# Nanobody design review: ribonuclease P protein component

The target was the ribonuclease P protein component from Alphaproteobacteria: MPATLTKRAEFLAAARGGRAFSRGFVLQGRRRRAEEPGEGVRVGFTCSKKVGNAVARNRAKRRLREIARAVLPEHGRPGWDYVLIGRAGATGSRDFALMTEELSRALGELHGGAS

The starting nanobody, numbered sequentially along its chain, was: EVQLLESGGGEVQPGGSLRLSCAASGFTFSDALMSWYRQAPGKQREWVSVIMFDDMTYYAESVKGRFTISRDNAKNTLYLQMSSLRAEDTAVYYCTSDFPESGYYGKGKKYWGQGTLVTVKP

Co-folded model of the target and the binder:
């Protein structure tokens, strides 16, 4: 299981990185610099108020954590930070198998354009 | 065709205020991540602020508390309200957008405006 991002500065850094847009969520990613602390793959989860109330946001974040657990061990790159962003009307309800496939594809797209 | 046109730059005294605008066209504005960057003479371009497609905002430490990013989706316009301006804020300011190249889903692509000059004079 990848380590979880908790600091606002880590989310800011990911927001400045690359991204891939999927129906179930948006993926952001950035490569850590060599001097930055932290090892392996790290992942953060965000949902805005547009996703819904606190219950809806917690459900969406839980579903994002579950697809990250399923996909990032195999398809995430060590030394990278990722953020999964919940989308209104989708993250809380979209077919789980489809979201898992979308994350695998989104990682391929994000890294295929990186050097 | 994607177009980003900045305006609102000019000369201002230290401590003064300016509001920059970026008129956008050629993409679904409300679905894009929008940012401001700036480049001072002889320096590398630096990130200033971002507003996410869900309206979450982030700021560079050097401008936090002084600059406010916002957007009006009905007018397809991104704004940067700058206050308490300093000589160090003198730069060309660039509007950027990030959204899927196809306009739906996929890898995001970043587009750049031509820039607007802000000069803070003594």
């Amino acid at each position: 299981m990848p380590a979880t991002l908790t600091k606002r500065a880590e989310f800011l850094a990911a927001a400045r990185g690359g991204r891939a847009f999927s129906r179930g969520f948006v993926l952001q990613g950035r490569r850590r610099r060599a001097e930055e602390p932290g090892e392996g793959v790290r992942v953060g989860f965000t949902c805005s108020k547009k996703v819904g109330n606190a219950v809806a946001r917690n459900r969406a974040k839980r579903r994002l954590r579950e697809i990250a657990r399923a996909v990032l061990p195999e398809h995430g790159r060590p030394g990278w930070d990722y953020v999964l962003i919940g989308r209104a009307g989708a993250t809380g309800s979209r077919d789980f198998a489809l979201m898992t496939e979308e994350l695998s594809r989104a990682l391929g797209e994000l890294h295929g354009g990186a050097s | 065709e994607v177009q980003l046109l900045e305006s609102g730059g000019g000369e201002v005294q230290p401590g003064g205020s300016l509001r920059l605008s970026c008129a956008a066209s050629g993409f679904t504005f409300s679905d894009a991540l929008m940012s401001w960057y700036r480049q001072a003479p002889g320096k590398q371009r630096e990130w200033v602020s971002v507003i996410m497609f869900d309206d979450m905002t982030y700021y560079a430490e050097s401008v936090k508390g002084r600059f406010t990013i916002s957007r009006d989706n009905a007018k397809n316009t991104l704004y940067l309200q700058m206050s308490s301006l300093r000589a160090e804020d003198t730069a060309v300011y660039y509007c950027t957008s990030d959204f899927p190249e196809s306009g739906y889903y996929g890898k995001g692509k970043k587009y750049w405006g031509q820039g607007t000059l802000v000069t803070v004079k003594p």

All structures here were computed, so every effect on binding is a prediction and not a measurement.

## The CDR2 and CDR3 contacts

The first mutant carried Pro100Met in the binder's CDR3, where proline had rested against target Phe21. It ranked worse than the starting design, and the model could not place it reliably. Proline's rigid ring may have helped shape the loop in a way flexible methionine could not.

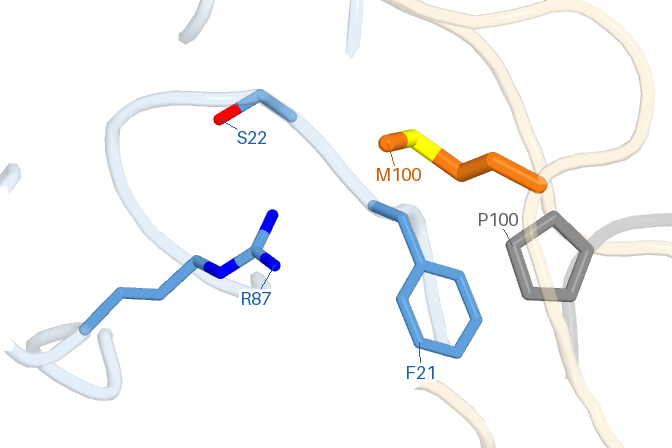
Pro100Met is shown near target Phe21, Ser22 and Arg87, with the old side chain gray, the new one orange and target residues blue. Here and below, any dashes link polar atoms that lie close in one sampled model; the text follows the consensus of the predictions, so the two can differ.

Phe53Leu and Tyr58Phe came together in CDR2. Phe53 had touched target strand residues Val26 and Ile85, while Tyr58 lay against target helix residues Arg8, Leu12 and Ala15. The pair was expected to reduce affinity. No dependable pose emerged to show whether the lost ring or the lost hydroxyl mattered more.

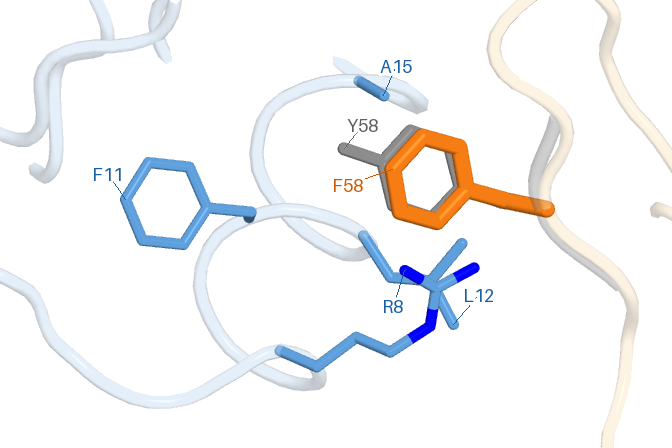
Tyr58Phe is overlaid on the earlier pose beside target Arg8, Phe11, Leu12 and Ala15.

Tyr58Ile changed the same helix contact, and Gly106His replaced a glycine whose backbone hydrogen-bonded to that of target Phe21. By the model, this mutant was less likely to bind. Its placement was uncertain, but isoleucine may have covered too little helix, or histidine may have crowded the backbone pairing.

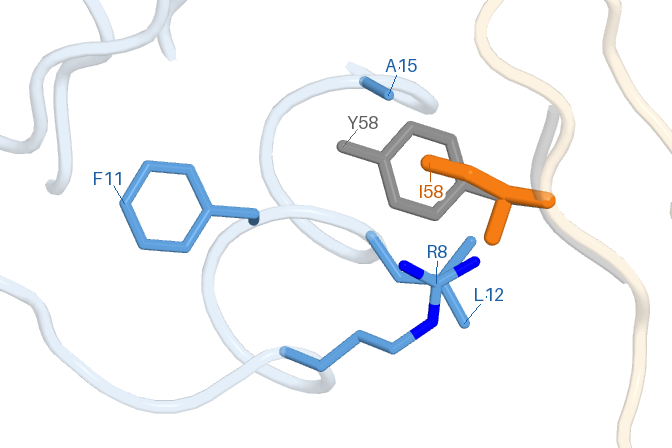
Tyr58Ile is overlaid near target Arg8, Phe11, Leu12 and Ala15.

Asp54Tyr altered a contact with target Ser48. Alongside it, Lys107Asp replaced a lysine that lay against target Glu109 and Gly113 and hydrogen-bonded to the latter's backbone. The mutant ranked worse and had no reliable pose. Repulsion between the new aspartate and Glu109 was plausible, as was crowding by the tyrosine.

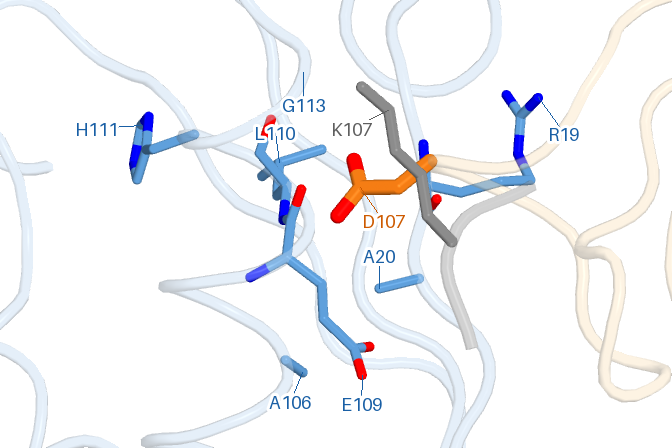
Lys107Asp is overlaid near target Arg19, Glu109 and Gly113.

Asp55Glu lengthened the acid that formed a salt bridge with target Lys50, while Tyr59Asn changed a residue that only grazed target Leu12. The ranking stayed about the same, and the starting design remained the current lead. Glu55 held no steady contact, and Asn59 still grazed Leu12. Binder Asp54 gained a hydrogen bond to target Ser48 and binder Tyr58 reached target Phe11, perhaps offsetting the lost bridge and binder Tyr105's lost contact with target Phe21.

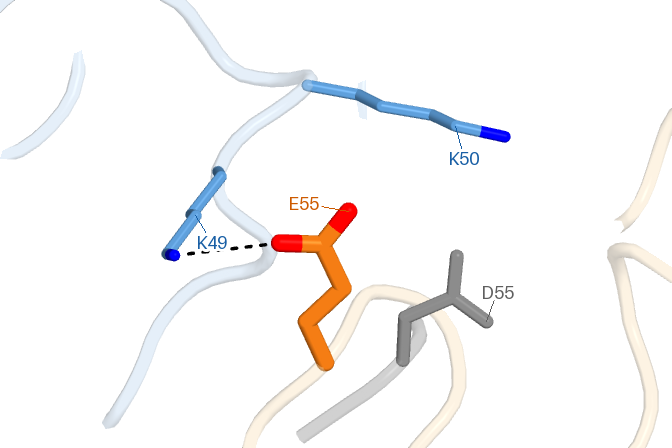
Asp55Glu is shown with target Lys49 and Lys50.

Asp55Leu was paired with Tyr58Asn, changing both the partner of target Lys50 and the ring on the target helix. Predicted affinity fell, and the complex could not be modelled with confidence. Losing either the charge pair or the broad aromatic surface could have been responsible.

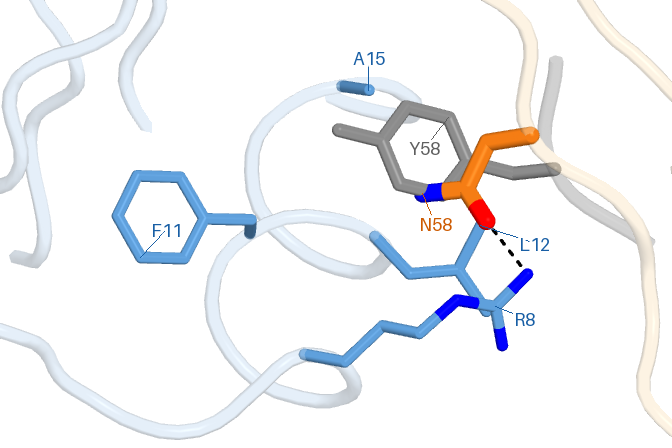
Tyr58Asn appears beside target Arg8, Phe11, Leu12 and Ala15.

Pro100Thr and Gly106Arg replaced two residues that met target Phe21, one by packing and one through its backbone. This mutant ranked worse, with no trustworthy pose. Proline restricts a backbone and glycine permits unusual turns, so either edit might have distorted CDR3.

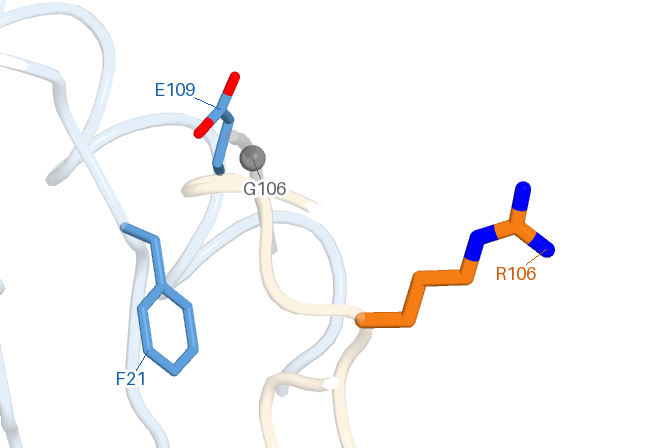
Gly106Arg is overlaid near target Phe21 and Glu109.

Asp98Asn neutralized the acid that packed and formed a salt bridge with target Arg19, and Tyr105Arg replaced a ring lying along target Phe21, Ser22 and Arg23. The model judged binding less likely and left the pose unresolved. Both edits made the loop more positive near target arginines, a possible source of repulsion.

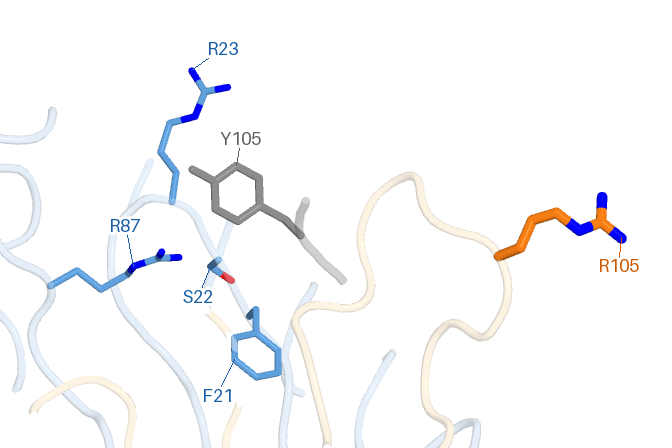
Tyr105Arg is overlaid near target Phe21, Ser22, Arg23 and Arg87.

Tyr105Met exchanged that same ring, while Lys107Asn shortened the residue reaching target Glu109 and Gly113. Together they were expected to reduce affinity. Without a dependable pose, the contacts could not explain why.

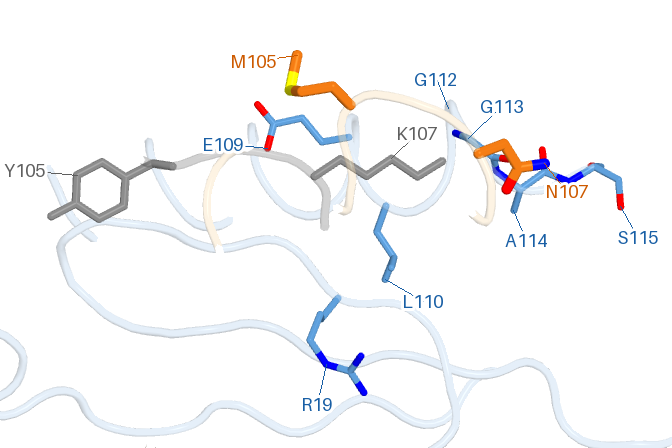
Lys107Asn and Tyr105Met are overlaid with target Arg19, Glu109 and Gly113.

## Around target Lys50 and Ile85

Asp54Glu added one methylene to the binder residue resting on target Ser48. It ranked far better than the starting design and became the current lead. Glu54 now packed against target Lys50. Binder Asp55 and Met56 settled against Ser48, and Asp55 hydrogen-bonded to the backbone of target Lys49, although binder Thr57 lost its backbone hydrogen bond to target Arg8. The longer acid probably reached the lysine more easily, letting its neighbours fit against the target.

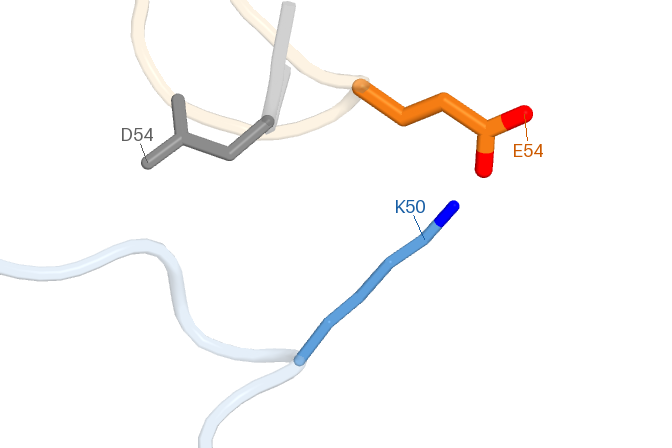
Asp54Glu is shown with target Lys50, the old binder laid onto the new pose.

On that background, Leu33Phe enlarged a CDR1 residue touching target Arg19, and Met52Ile changed one that only brushed target Ile85. By the model, this mutant was far more likely to bind, and both edits joined the current lead. Phe33 spanned target Arg19, Phe21, Val26 and Ile85, Ile52 packed against Ile85, and binder Thr57 regained its bond to target Arg8. Fuller coverage of this largely hydrophobic strand surface was the likely reason, though neither edit was tested alone.

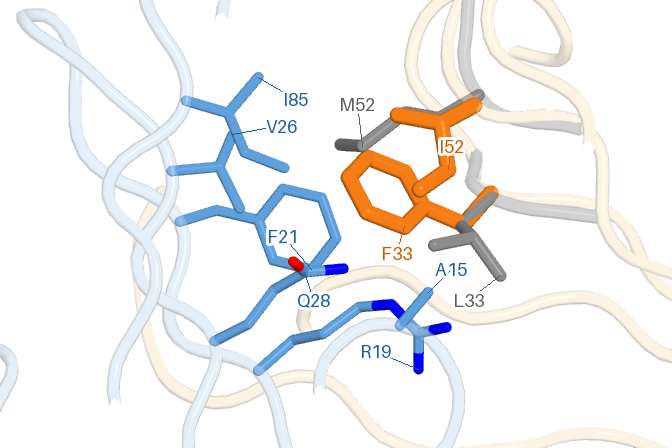
Leu33Phe and Met52Ile appear with target Arg19, Phe21, Val26 and Ile85.

## The helix and the neighbouring strands and loops

Tyr58Trp enlarged the ring then lying on target Arg8, Phe11, Leu12 and Ala15, while Asp98Val removed the acid paired with target Arg19. The mutant ranked about level with the current lead and was not kept. Trp58 retained the helix contacts, Val98 packed against target Arg19 and Phe21, and binder Tyr104 reached target Arg23. These gains may have balanced the losses: the salt bridge, binder Gly108's backbone bond to Arg19, and the packing of binder Phe33 and Tyr105 on target Ile85 and Phe21, respectively.

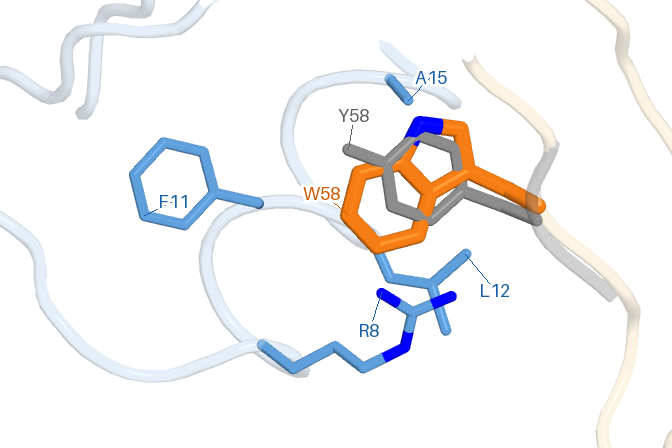
Tyr58Trp is shown against target Arg8, Phe11, Leu12 and Ala15.

Met56Glu put a charge where methionine had nestled against target Cys47, Ser48 and Ile85. The edit was expected to reduce affinity sharply, and no reliable pose was found. Burying a carboxylate beside Ile85 would probably have stripped away its water without supplying a charged partner.

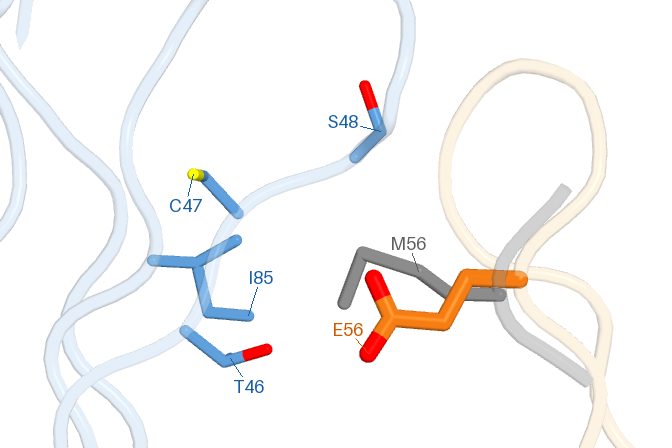
Met56Glu is overlaid near target Thr46, Cys47, Ser48 and Ile85.

Phe53Arg replaced another binder residue packed against target Ile85. It ranked far worse, and its placement was uncertain. Arginine likely suited this nonpolar contact poorly, especially with target Lys50 and Arg87 nearby.

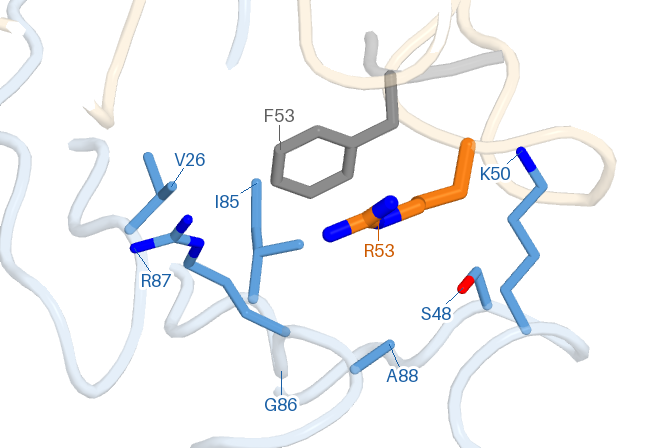
Phe53Arg appears among target Val26, Lys50, Ile85 and Arg87.

Phe53Leu returned at that Ile85 contact, now with Asp98Glu at the salt bridge to target Arg19. Predicted affinity was essentially unchanged, so the current lead stood. Leu53 only skimmed target Ser48, Ile85 and Gly86, while Glu98 preserved both the packing and the bridge. A smaller nonpolar residue thus seemed tolerable at position 53, at least in this combination.

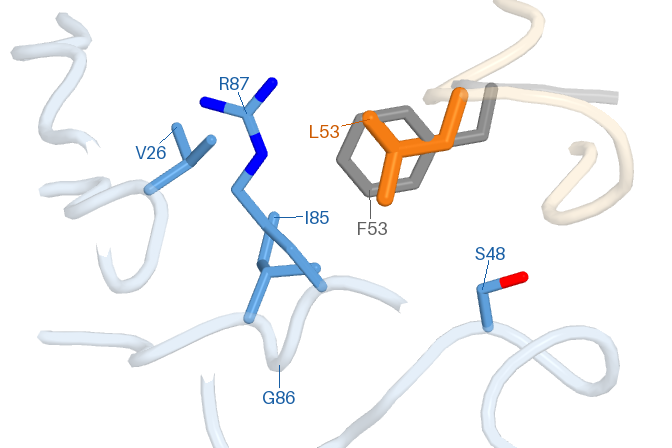
Phe53Leu is shown with target Ser48, Ile85 and Gly86.

Met56Trp brought a bulky ring to the contact with target Cys47, Ser48 and Ile85, and Tyr105Gln removed the ring along target Phe21, Ser22 and Arg23. The model rated this mutant far less likely to bind. Trp56 touched target Thr46 instead, and binder Glu54 no longer packed against target Lys50. Binder Gln105 kept Ser22 and hydrogen-bonded to the target's Arg105. Tryptophan may have been too large for methionine's niche, though its effect was not isolated.

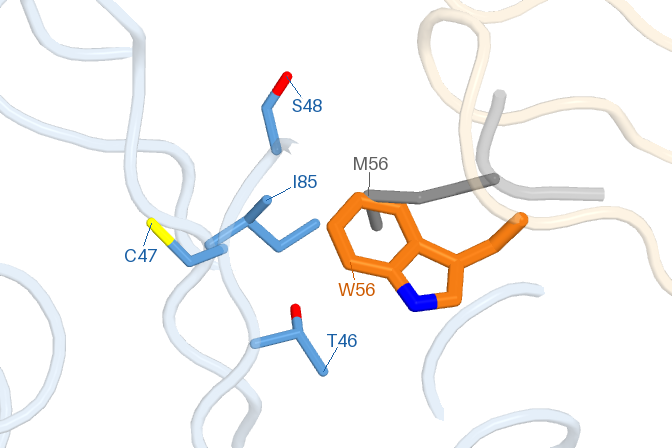
Met56Trp appears beside target Thr46, Cys47, Ser48 and Ile85.

## Around target Phe21

Tyr104Ala and Tyr105Thr trimmed adjacent CDR3 rings. The first had no steady target contact, and the second lay along target Phe21, Ser22 and Arg23. The mutant ranked better and became the current lead. Ala104 merely brushed Phe21 and Thr105 packed only on Ser22, so the contacts did not explain the gain. Smaller side chains may have eased the loop's fit.

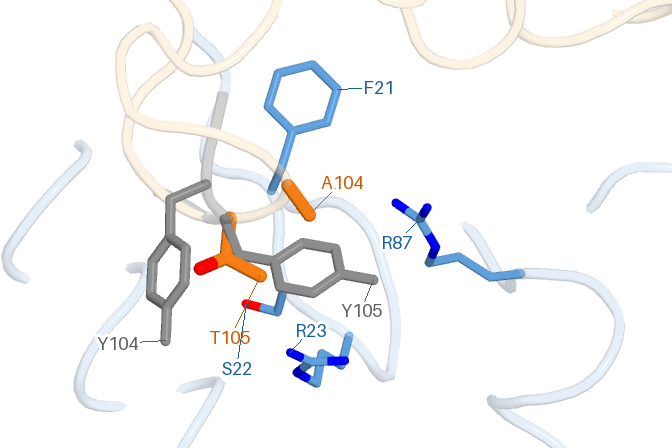
Tyr104Ala and Tyr105Thr are shown with target Phe21, Ser22 and Arg23.

Phe33Trp enlarged the ring covering target Arg19, Phe21, Val26 and Ile85, while Phe99Val shrank a residue in faint contact with Phe21. The pair was expected to reduce affinity greatly. Yet Trp33 kept those partners and added target Gln28, and binder Met56 and Asp98 gained packing on target Thr46 and Arg19, respectively. Val99 made no steady contact. The contacts offered no clear explanation, though strain from tryptophan or lost support within CDR3 was possible.

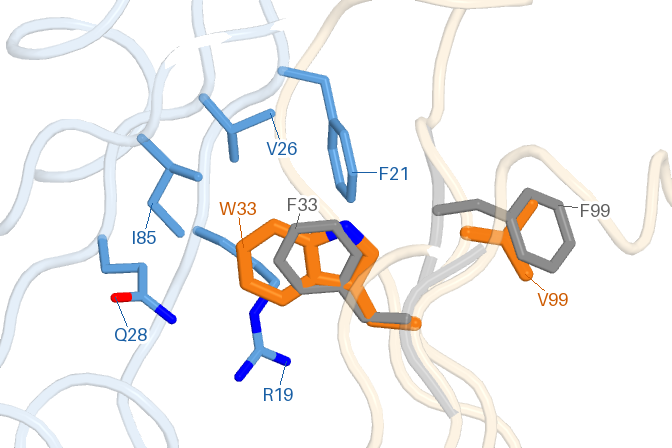
Phe33Trp and Phe99Val appear with target Arg19, Phe21, Val26, Gln28 and Ile85.

Phe99Arg, made alone, changed the same light contact with target Phe21. By the model, binding was about as likely as before, and the edit was not carried forward. Arg99 still grazed Phe21, and binder Thr105 gained packing against it. Position 99 apparently needed no aromatic ring, which cast suspicion on Trp33 in the previous mutant without clearing valine.

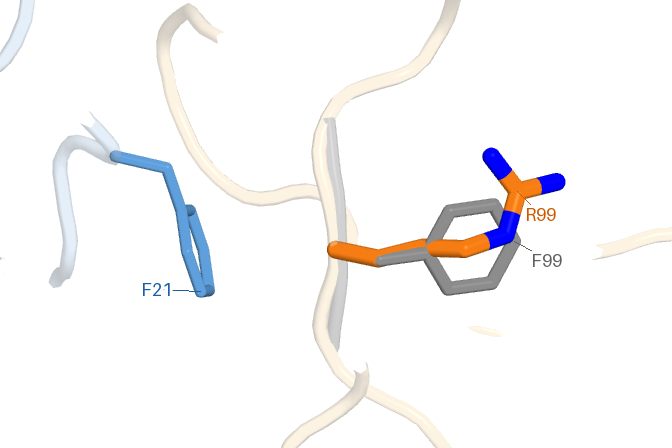
Phe99Arg is shown beside target Phe21.

## The interface as a whole

The best design carried Leu33Phe, Met52Ile, Asp54Glu, Tyr104Ala and Tyr105Thr. It ranked far better than the start, and its interface was predicted with confidence.

Its sequence was: EVQLLESGGGEVQPGGSLRLSCAASGFTFSDAFMSWYRQAPGKQREWVSVIIFEDMTYYAESVKGRFTISRDNAKNTLYLQMSSLRAEDTAVYYCTSDFPESGATGKGKKYWGQGTLVTVKP

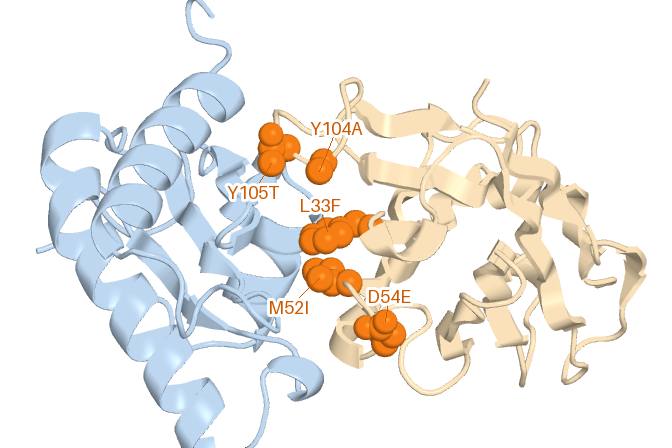
The final complex is shown with the target pale blue, the binder pale orange and side chains that differ from the start as orange spheres.

The predictions favored nonpolar coverage of the target strands around Phe21, Val26 and Ile85, supplied by binder Phe33, Ile52, Phe53 and Met56. Beside this patch they favored acids: binder Glu54 formed a salt bridge with target Lys50, and binder Asp55 bonded to the backbone of target Lys49. Binder Asp98 paired with target Arg19, although that bridge appeared replaceable. On the target helix, binder Trp47 and Tyr58 supplied aromatic packing, with tryptophan at 58 tolerated in one pairing.

In CDR3, the predictions favored Pro100, small residues at 104 and 105 taken together, and Lys107 beside target Glu109. Binder Gly106 and Gly108 paired with the backbones of target Phe21 and Arg19.

The clearest things to avoid, by the model, were arginine at binder position 53, glutamate at 56 and methionine at 100. Tryptophan at 33 or 56, nonaromatic residues at 58, and replacements for Gly106 or Lys107 were also disfavored, but only on the evidence of paired edits.